Mutational analysis of a minibinder designed against a DUF4411 family protein

The target is a bacterial DUF4411 family protein.

Target sequence: MSGQYCLDANIFITAWNSSYPMKVFPSLWEHLAQYRNNLVLIKPVFDEIDPISSADKKLPKNKKKEKYSLRVWMIDNHFDAKPITDEINAVSLELEKEYETNNNPKGANQNDITLIAHAKVKEKIVVTCEEEQTQKPGKKKNYKIPLICNEQGVEWIKFVTMLDRLGIRI

Starting binder, 84 residues: HRLTIPERVRRLLEEAEPGRAANEVYAYSINFLANNLGNHYDRISRAARDGDLTPEEAAEQYEDFGERTIAEIEEVLAKLKAAQ

Modelled complex:
């Protein structure tokens, strides 16, 4: 079964805050929770999503829900951060050397490279909002996620395609 | 005298440098963790400027992410030193 999807933080953040807010699309979020074992959030991605400070961990749950709504939803639905293993770091290092990524805004960033490395090592599918680069940039440092995935033999799809493959209908 | 979190990270990066050739993957992992902390600091700083965090909340998040990152770097550094 190849239905394992590696998500960037912006997919959940944008969906929660803008595209598919819970108050309008509660069924979408219920279905996503049902498939939590098919959704991969690597640790640096997970850590960027509404992180609860050490001081606020003692707040009553209703106050945490108000201040950290998406994080509390993820905790309540048992989403876990996937660690970056030594094997994934080895692939990430090779990708960094090839694509010369250095937080270049025109190309992939470090988290993008690590996401692709995880998907390559674990044979998973990358989910991205980026558009395919139909004209290949002249320098590899300007390649974005879709082009890097294509060269590395990693499948990539859009969020809506993931929903369709999971059978999620809202 | 307590070192700041950035000073502590810098010292750990200096400690990792002699072992870089011996295990490039562990050295990469240490640099990744340090860069990731910088990304968190930028995010926290923007949230504070935008009014989403008070100065006290920002300081607590800086400390929380900094201490966790230092612990992670120390763990990988021990592996790097053992691999030399």
């Amino acid at each position: 079964m190849s239905g394992q999807y590696c998500l960037d933080a912006n997919i959940f953040i944008t969906a929660w805050n803008s595209s598919y807010p819970m108050k309008v699309f509660p069924s979408l979020w219920e279905h996503l929770a049902q498939y939590r074992n098919n959704l991969v959030l690597i640790k640096p991605v997970f850590d960027e999503i509404d992180p609860i400070s050490s001081a606020d961990k003692k707040l009553p749950k209703n106050k945490k829900k108000e201040k950290y709504s998406l994080r509390v939803w993820m905790i309540d639905n048992h989403f876990d951060a996937k660690p970056i293993t030594d094997e994934i770091n080895a692939v990430s290092l090779e990708l960094e050397k090839e694509y010369e990524t250095n937080n270049n805004p025109k190309g992939a960033n470090q988290n993008d490279i690590t996401l692709i490395a995880h998907a390559k090592v674990k044979e998973k599918i990358v989910v991205t909002c980026e558009e395919e680069q139909t004209q290949k940039p002249g320098k590899k440092k300007n390649y974005k996620i879709p082009l890097i995935c294509n060269e590395q033999g990693v499948e990539w799809i859009k969020f809506v395609t993931m929903l369709d493959r999971l059978g999620i209908r809202i | 005298h307590r070192l700041t979190i950035p000073e502590r990270v810098r010292r750990l990066l200096e400690e990792a440098e002699p072992g870089r050739a011996a295990n490039e993957v562990y050295a990469y992992s240490i640099n990744f963790l340090a860069n990731n902390l910088g990304n968190h600091y930028d995010r926290i700083s923007r949230a504070a400027r935008d009014g989403d965090l008070t100065p006290e909340e920002a300081a607590e998040q800086y400390e929380d992410f900094g201490e966790r990152t230092i612990a992670e770097i120390e763990e990988v550094l021990a592996k790097l030193k053992a691999a030399q």

Nothing was measured in the laboratory: every structure and outcome here is a computed prediction.

(1) The first variant carries Y41→W + Q61→R. Binder Y41, in helix 2, has no steady contact with the target, while Q61, in helix 3, rests against target S53. The variant probably binds far worse than the starting design, which remains the current lead. No reliable bound arrangement emerges. Both replacements are larger and could crowd their surroundings, but their effects cannot be separated.

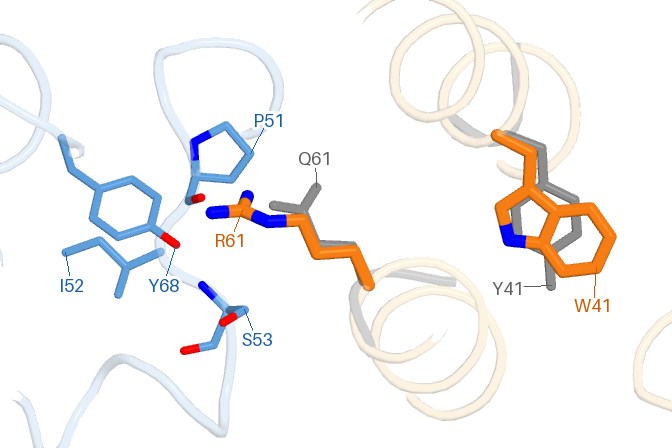
Y41→W + Q61→R overlaid on the earlier pose, with old side chains in gray, new ones in orange and target P51, I52, S53 and Y68 in blue. The close-ups each come from a single predicted structure, whose polar contacts are dashed; the text goes by what most predictions agree on, which may be fewer bonds.

(2) R43→Y replaces a helix 2 arginine that lies against target P51. The variant's predicted affinity is much lower than that of the current lead, and the mutation is dropped. Its placement on the target is uncertain. A stiff, neutral ring may be a poor substitute for a flexible, positive side chain near acidic target D47 and E48.

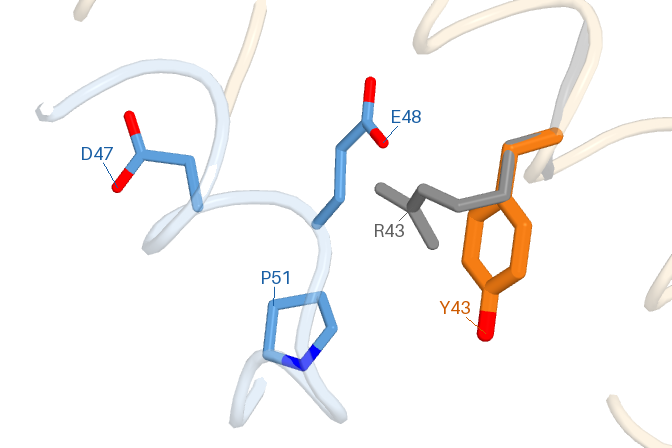
R43→Y overlaid on the earlier pose, with target D47, E48 and P51.

(3) E60→K reverses the charge of a helix 3 residue that only grazes target S53 and A55. This greatly loosens the binder's modelled grip, so E60 stays. No dependable complex is obtained, and such faint contacts do not explain the loss. The charge may matter at longer range or within the binder itself.

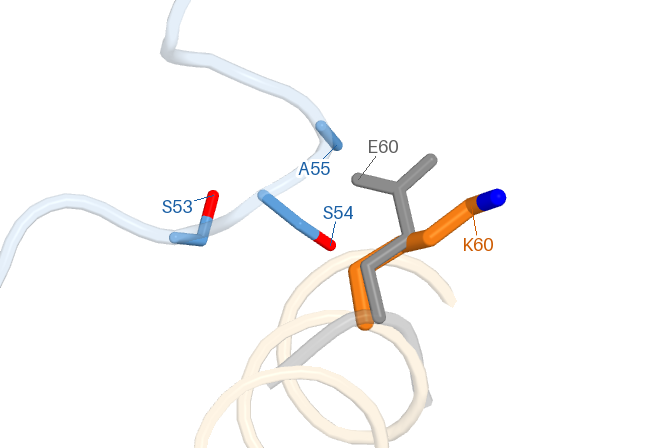
E60→K with target S53, S54 and A55.

(4) F32→Y + S45→G alters helix 2. Binder F32 nestles against target P44, I84, Q110 and T114, whereas S45 makes no lasting contact. With these mutations the complex is expected to be more stable, and the variant becomes the current lead. Y32 keeps the ring's packing and adds hydrogen bonds to target N111, T114 and the backbone of Q110. G45 stays clear of the target. The tyrosine hydroxyl plausibly satisfies the polar groups lining this site, although neither mutation is tested alone.

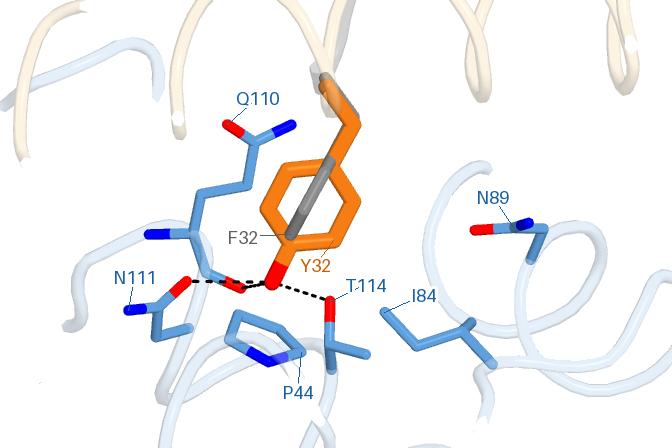
F32→Y with target P44, I84, N89, Q110, N111 and T114.

(5) The next variant is Y26→F + R68→M. Binder Y26, in helix 2, hydrogen-bonds to target D86 in the starting design but only brushes it in the current lead. R68, in helix 3, has no steady target partner. The pair is predicted to strongly disfavor binding and is discarded. The variant cannot be positioned with confidence. Losing either the hydroxyl or the positive charge could be responsible.

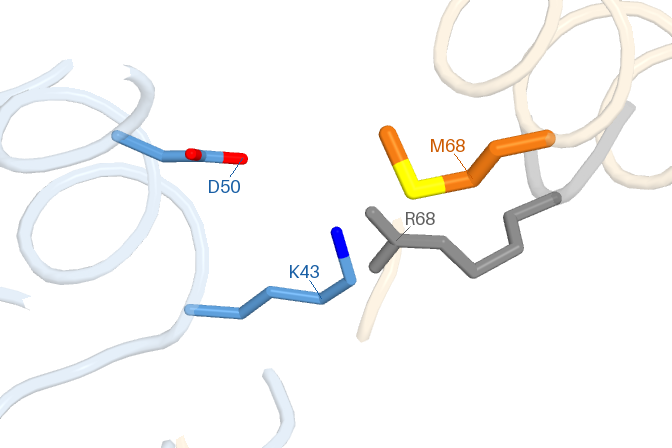
R68→M overlaid on the earlier pose, with target K43 and D50.

(6) Y26→L exchanges the tyrosine at the edge of target D86 for a smaller, nonaromatic side chain. This variant probably binds far worse, and Y26 is retained. L26 grazes D86 much as the tyrosine does, so the contacts offer no explanation. Leucine and phenylalanine both lack the hydroxyl, which may be useful beside an aspartate even when it forms no steady bond.

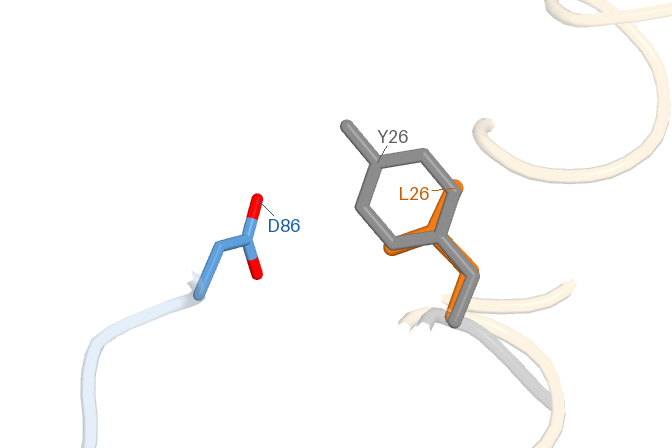
Y26→L with target D86.

(7) D52→N neutralizes a binder loop residue that has no regular contact with the target. The computed affinity is about the same as that of the current lead, and the mutation is not carried forward. N52 makes only glancing contact with target K67. Asparagine closely matches aspartate in size and shape, which suggests that the negative charge is dispensable here.

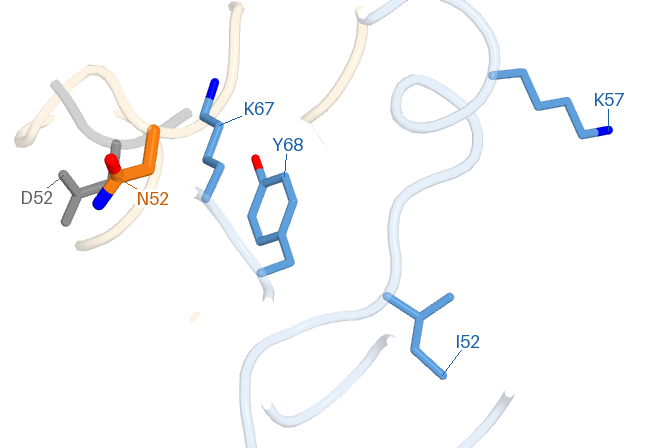
D52→N with target I52, K57, K67 and Y68.

(8) R43→N shortens the helix 2 arginine, which in the current lead lightly touches target E48. The predicted hold on the target is greatly weakened, so R43 stays. N43 makes no steady contact. As with tyrosine, the positive charge is lost, suggesting that attraction to the acidic patch matters more than the light contact implies.

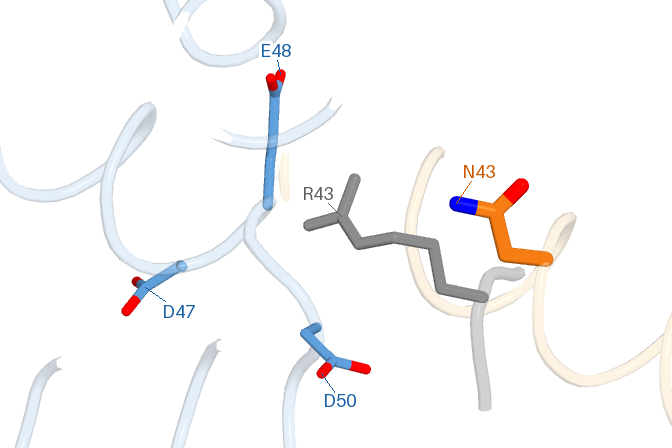
R43→N with target D47, E48 and D50.

(9) Y26→P + D52→E changes both the tyrosine skimming target D86 and the loop aspartate that lacks a target partner. The resulting complex is expected to be much less stable, and neither mutation is kept. No convincing binding mode is found. Proline lacks the hydroxyl and tends to disrupt helices, making it a likely cause, but the longer glutamate may also contribute.

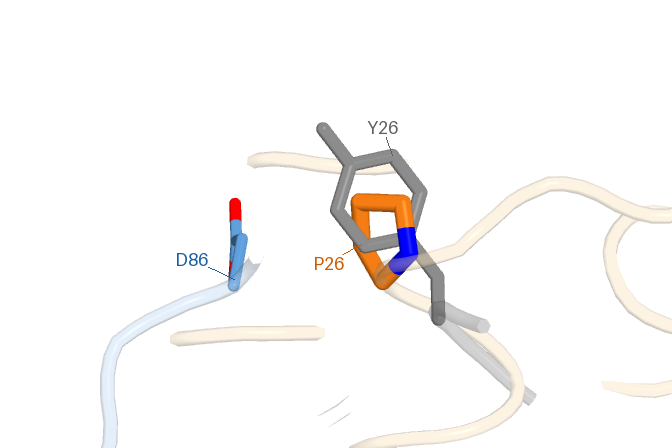
Y26→P with target D86.

(10) N35→K + E72→R replaces polar residues on both helices. Binder N35, in helix 2, hydrogen-bonds to target Q110, and E72, in helix 3, forms a salt bridge with target K43. In the prediction, the combination works heavily against binding and is set aside. The bound position is unresolved. R72 would put a positive charge opposite K43, and K35 may be too long to preserve the hydrogen bond. Either could account for the result.

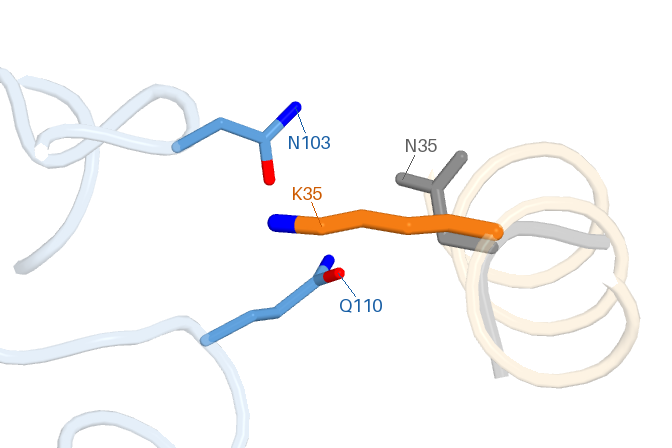
N35→K overlaid on the earlier pose, with target N103 and Q110.

(11) In S29→D + L53→F, the helix 2 serine just reaches target N89, and the loop leucine has no steady target contact. The variant is likely to bind far more weakly, leaving the current lead in place. It adopts no reliable pose. Aspartate might be hard to accommodate at the interface, or phenylalanine might distort the binder loop, but the contacts do not settle the matter.

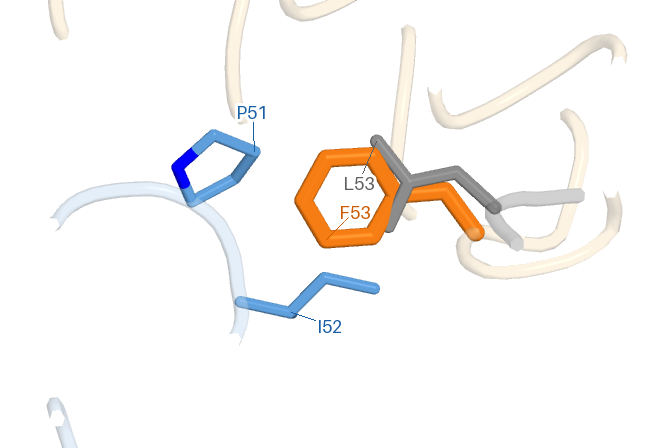
L53→F overlaid on the earlier pose, with target P51 and I52.

(12) D52→Q puts a longer, neutral side chain at the loop position, where aspartate does not engage the target. Predicted affinity falls far below that of the current lead, and D52 remains. The complex cannot be modelled confidently. Because asparagine is tolerated, length is a likelier cause than loss of charge, perhaps through the shape of the loop. This also fits the variant containing glutamate.

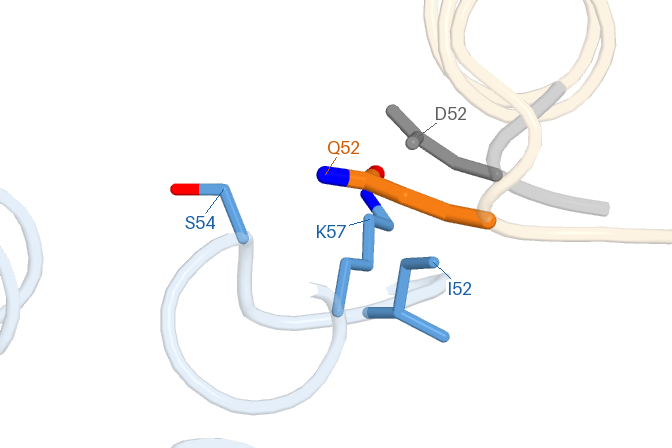
D52→Q overlaid on the earlier pose, with target I52, S54 and K57.

(13) V25→I + R43→K makes conservative changes in helix 2. Binder V25 sits against target N89 and A90, and R43 grazes target E48. The modelled grip loosens, though less than with the other replacements of R43, and the variant is not adopted. I25 keeps the valine's partners, while K43 of the binder lies against target P51 and hydrogen-bonds to the backbone of E48. These added contacts do not explain the decline. Retaining the charge may limit the loss, with either the bulkier isoleucine or the missing guanidinium group carrying a cost.

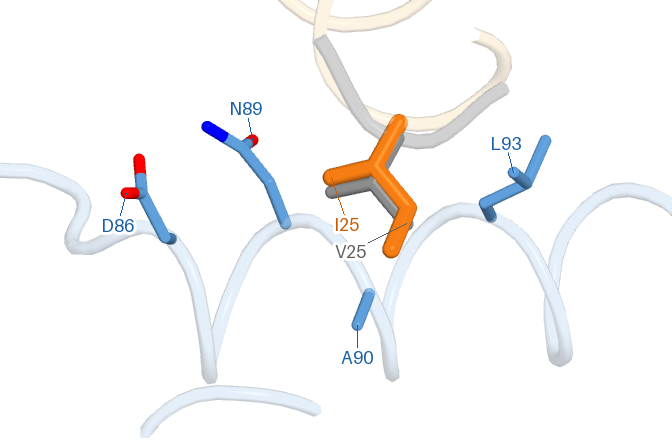
V25→I with target D86, N89, A90 and L93.

(14) N35→D + N36→K charges adjacent helix 2 residues. N35 hydrogen-bonds to target Q110, and N36 has marginal contact with target P44. The complex is predicted to be far less stable, so both asparagines stay. No trustworthy pose results. Aspartate cannot donate a side-chain hydrogen bond as asparagine does, and lysine may crowd P44. Both charged replacements of N35 come with another mutation, so its own role remains uncertain.

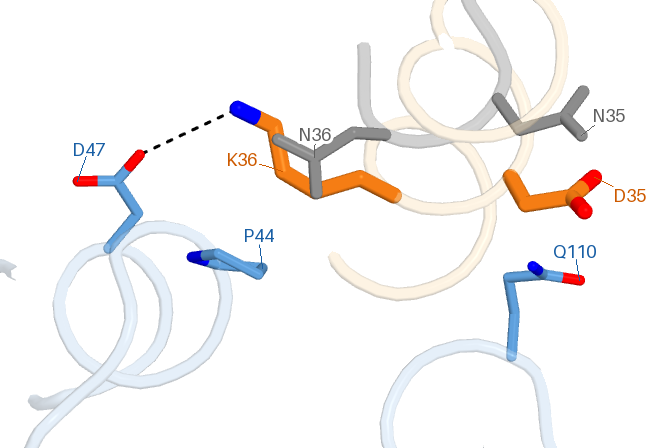
N35→D + N36→K with target P44, D47 and Q110.

(15) P18→A replaces a helix 1 proline that has no steady contact with the target. The mutation is predicted to favor binding, and the variant becomes the current lead. A18 also lies away from the target, but binder Y28 gains a hydrogen bond to target S92. The effect is presumably indirect: removing proline's backbone constraint may let helix 2 settle more favorably.

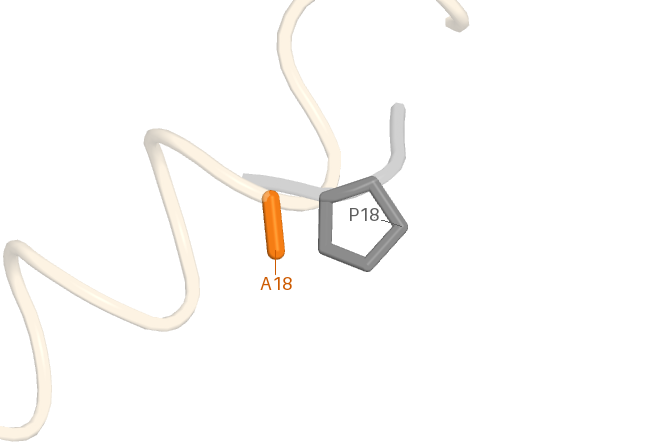
P18→A, with no target residue close enough to be drawn.

The best design overall carries P18→A + F32→Y + S45→G. It has a confidently modelled interface and is predicted to bind far better than the starting design.

Final binder: HRLTIPERVRRLLEEAEAGRAANEVYAYSINYLANNLGNHYDRIGRAARDGDLTPEEAAEQYEDFGERTIAEIEEVLAKLKAAQ

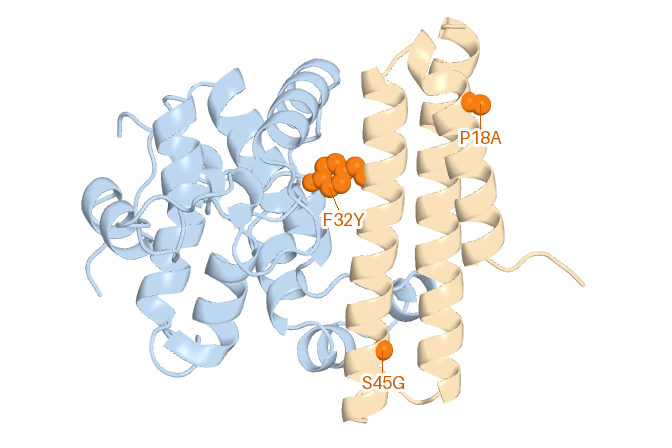
The final complex, with the target in pale blue, the binder in pale orange and side chains that differ from the start as orange spheres.

Against this target, the predictions favor an interface carried by helices 2 and 3. Helix 2 supplies aromatic residues that both pack and hydrogen-bond: Y32 against target P44, Q110, N111 and T114, and Y28 against target S92, L93 and E96. Beside them, a compact hydrophobic V25 covers target N89 and A90, acidic E24 pairs with target K97, and the neutral amide of N35 bonds to target Q110.

Binder H40, R43, Q61 and F65 pack around the target loop at P51 and S53. D64 and R68 hydrogen-bond to target S54, with R68 also reaching the I52 backbone despite the nearby like charge of target K57. Acidic E72 complements target K43. Several of these positions are never varied alone, so their preferences rest mainly on modelled contacts.

The predictions also favor keeping tyrosine at binder position 26, arginine at 43, glutamate at 60 and a short aspartate or asparagine at 52, with alanine rather than proline at 18. They argue against neutral replacements at 43, a charge reversal at 60, a longer side chain at 52 and, less certainly, charges at 35 and 36 or a positive residue at 72. A residue with little target contact should not be assumed free to change.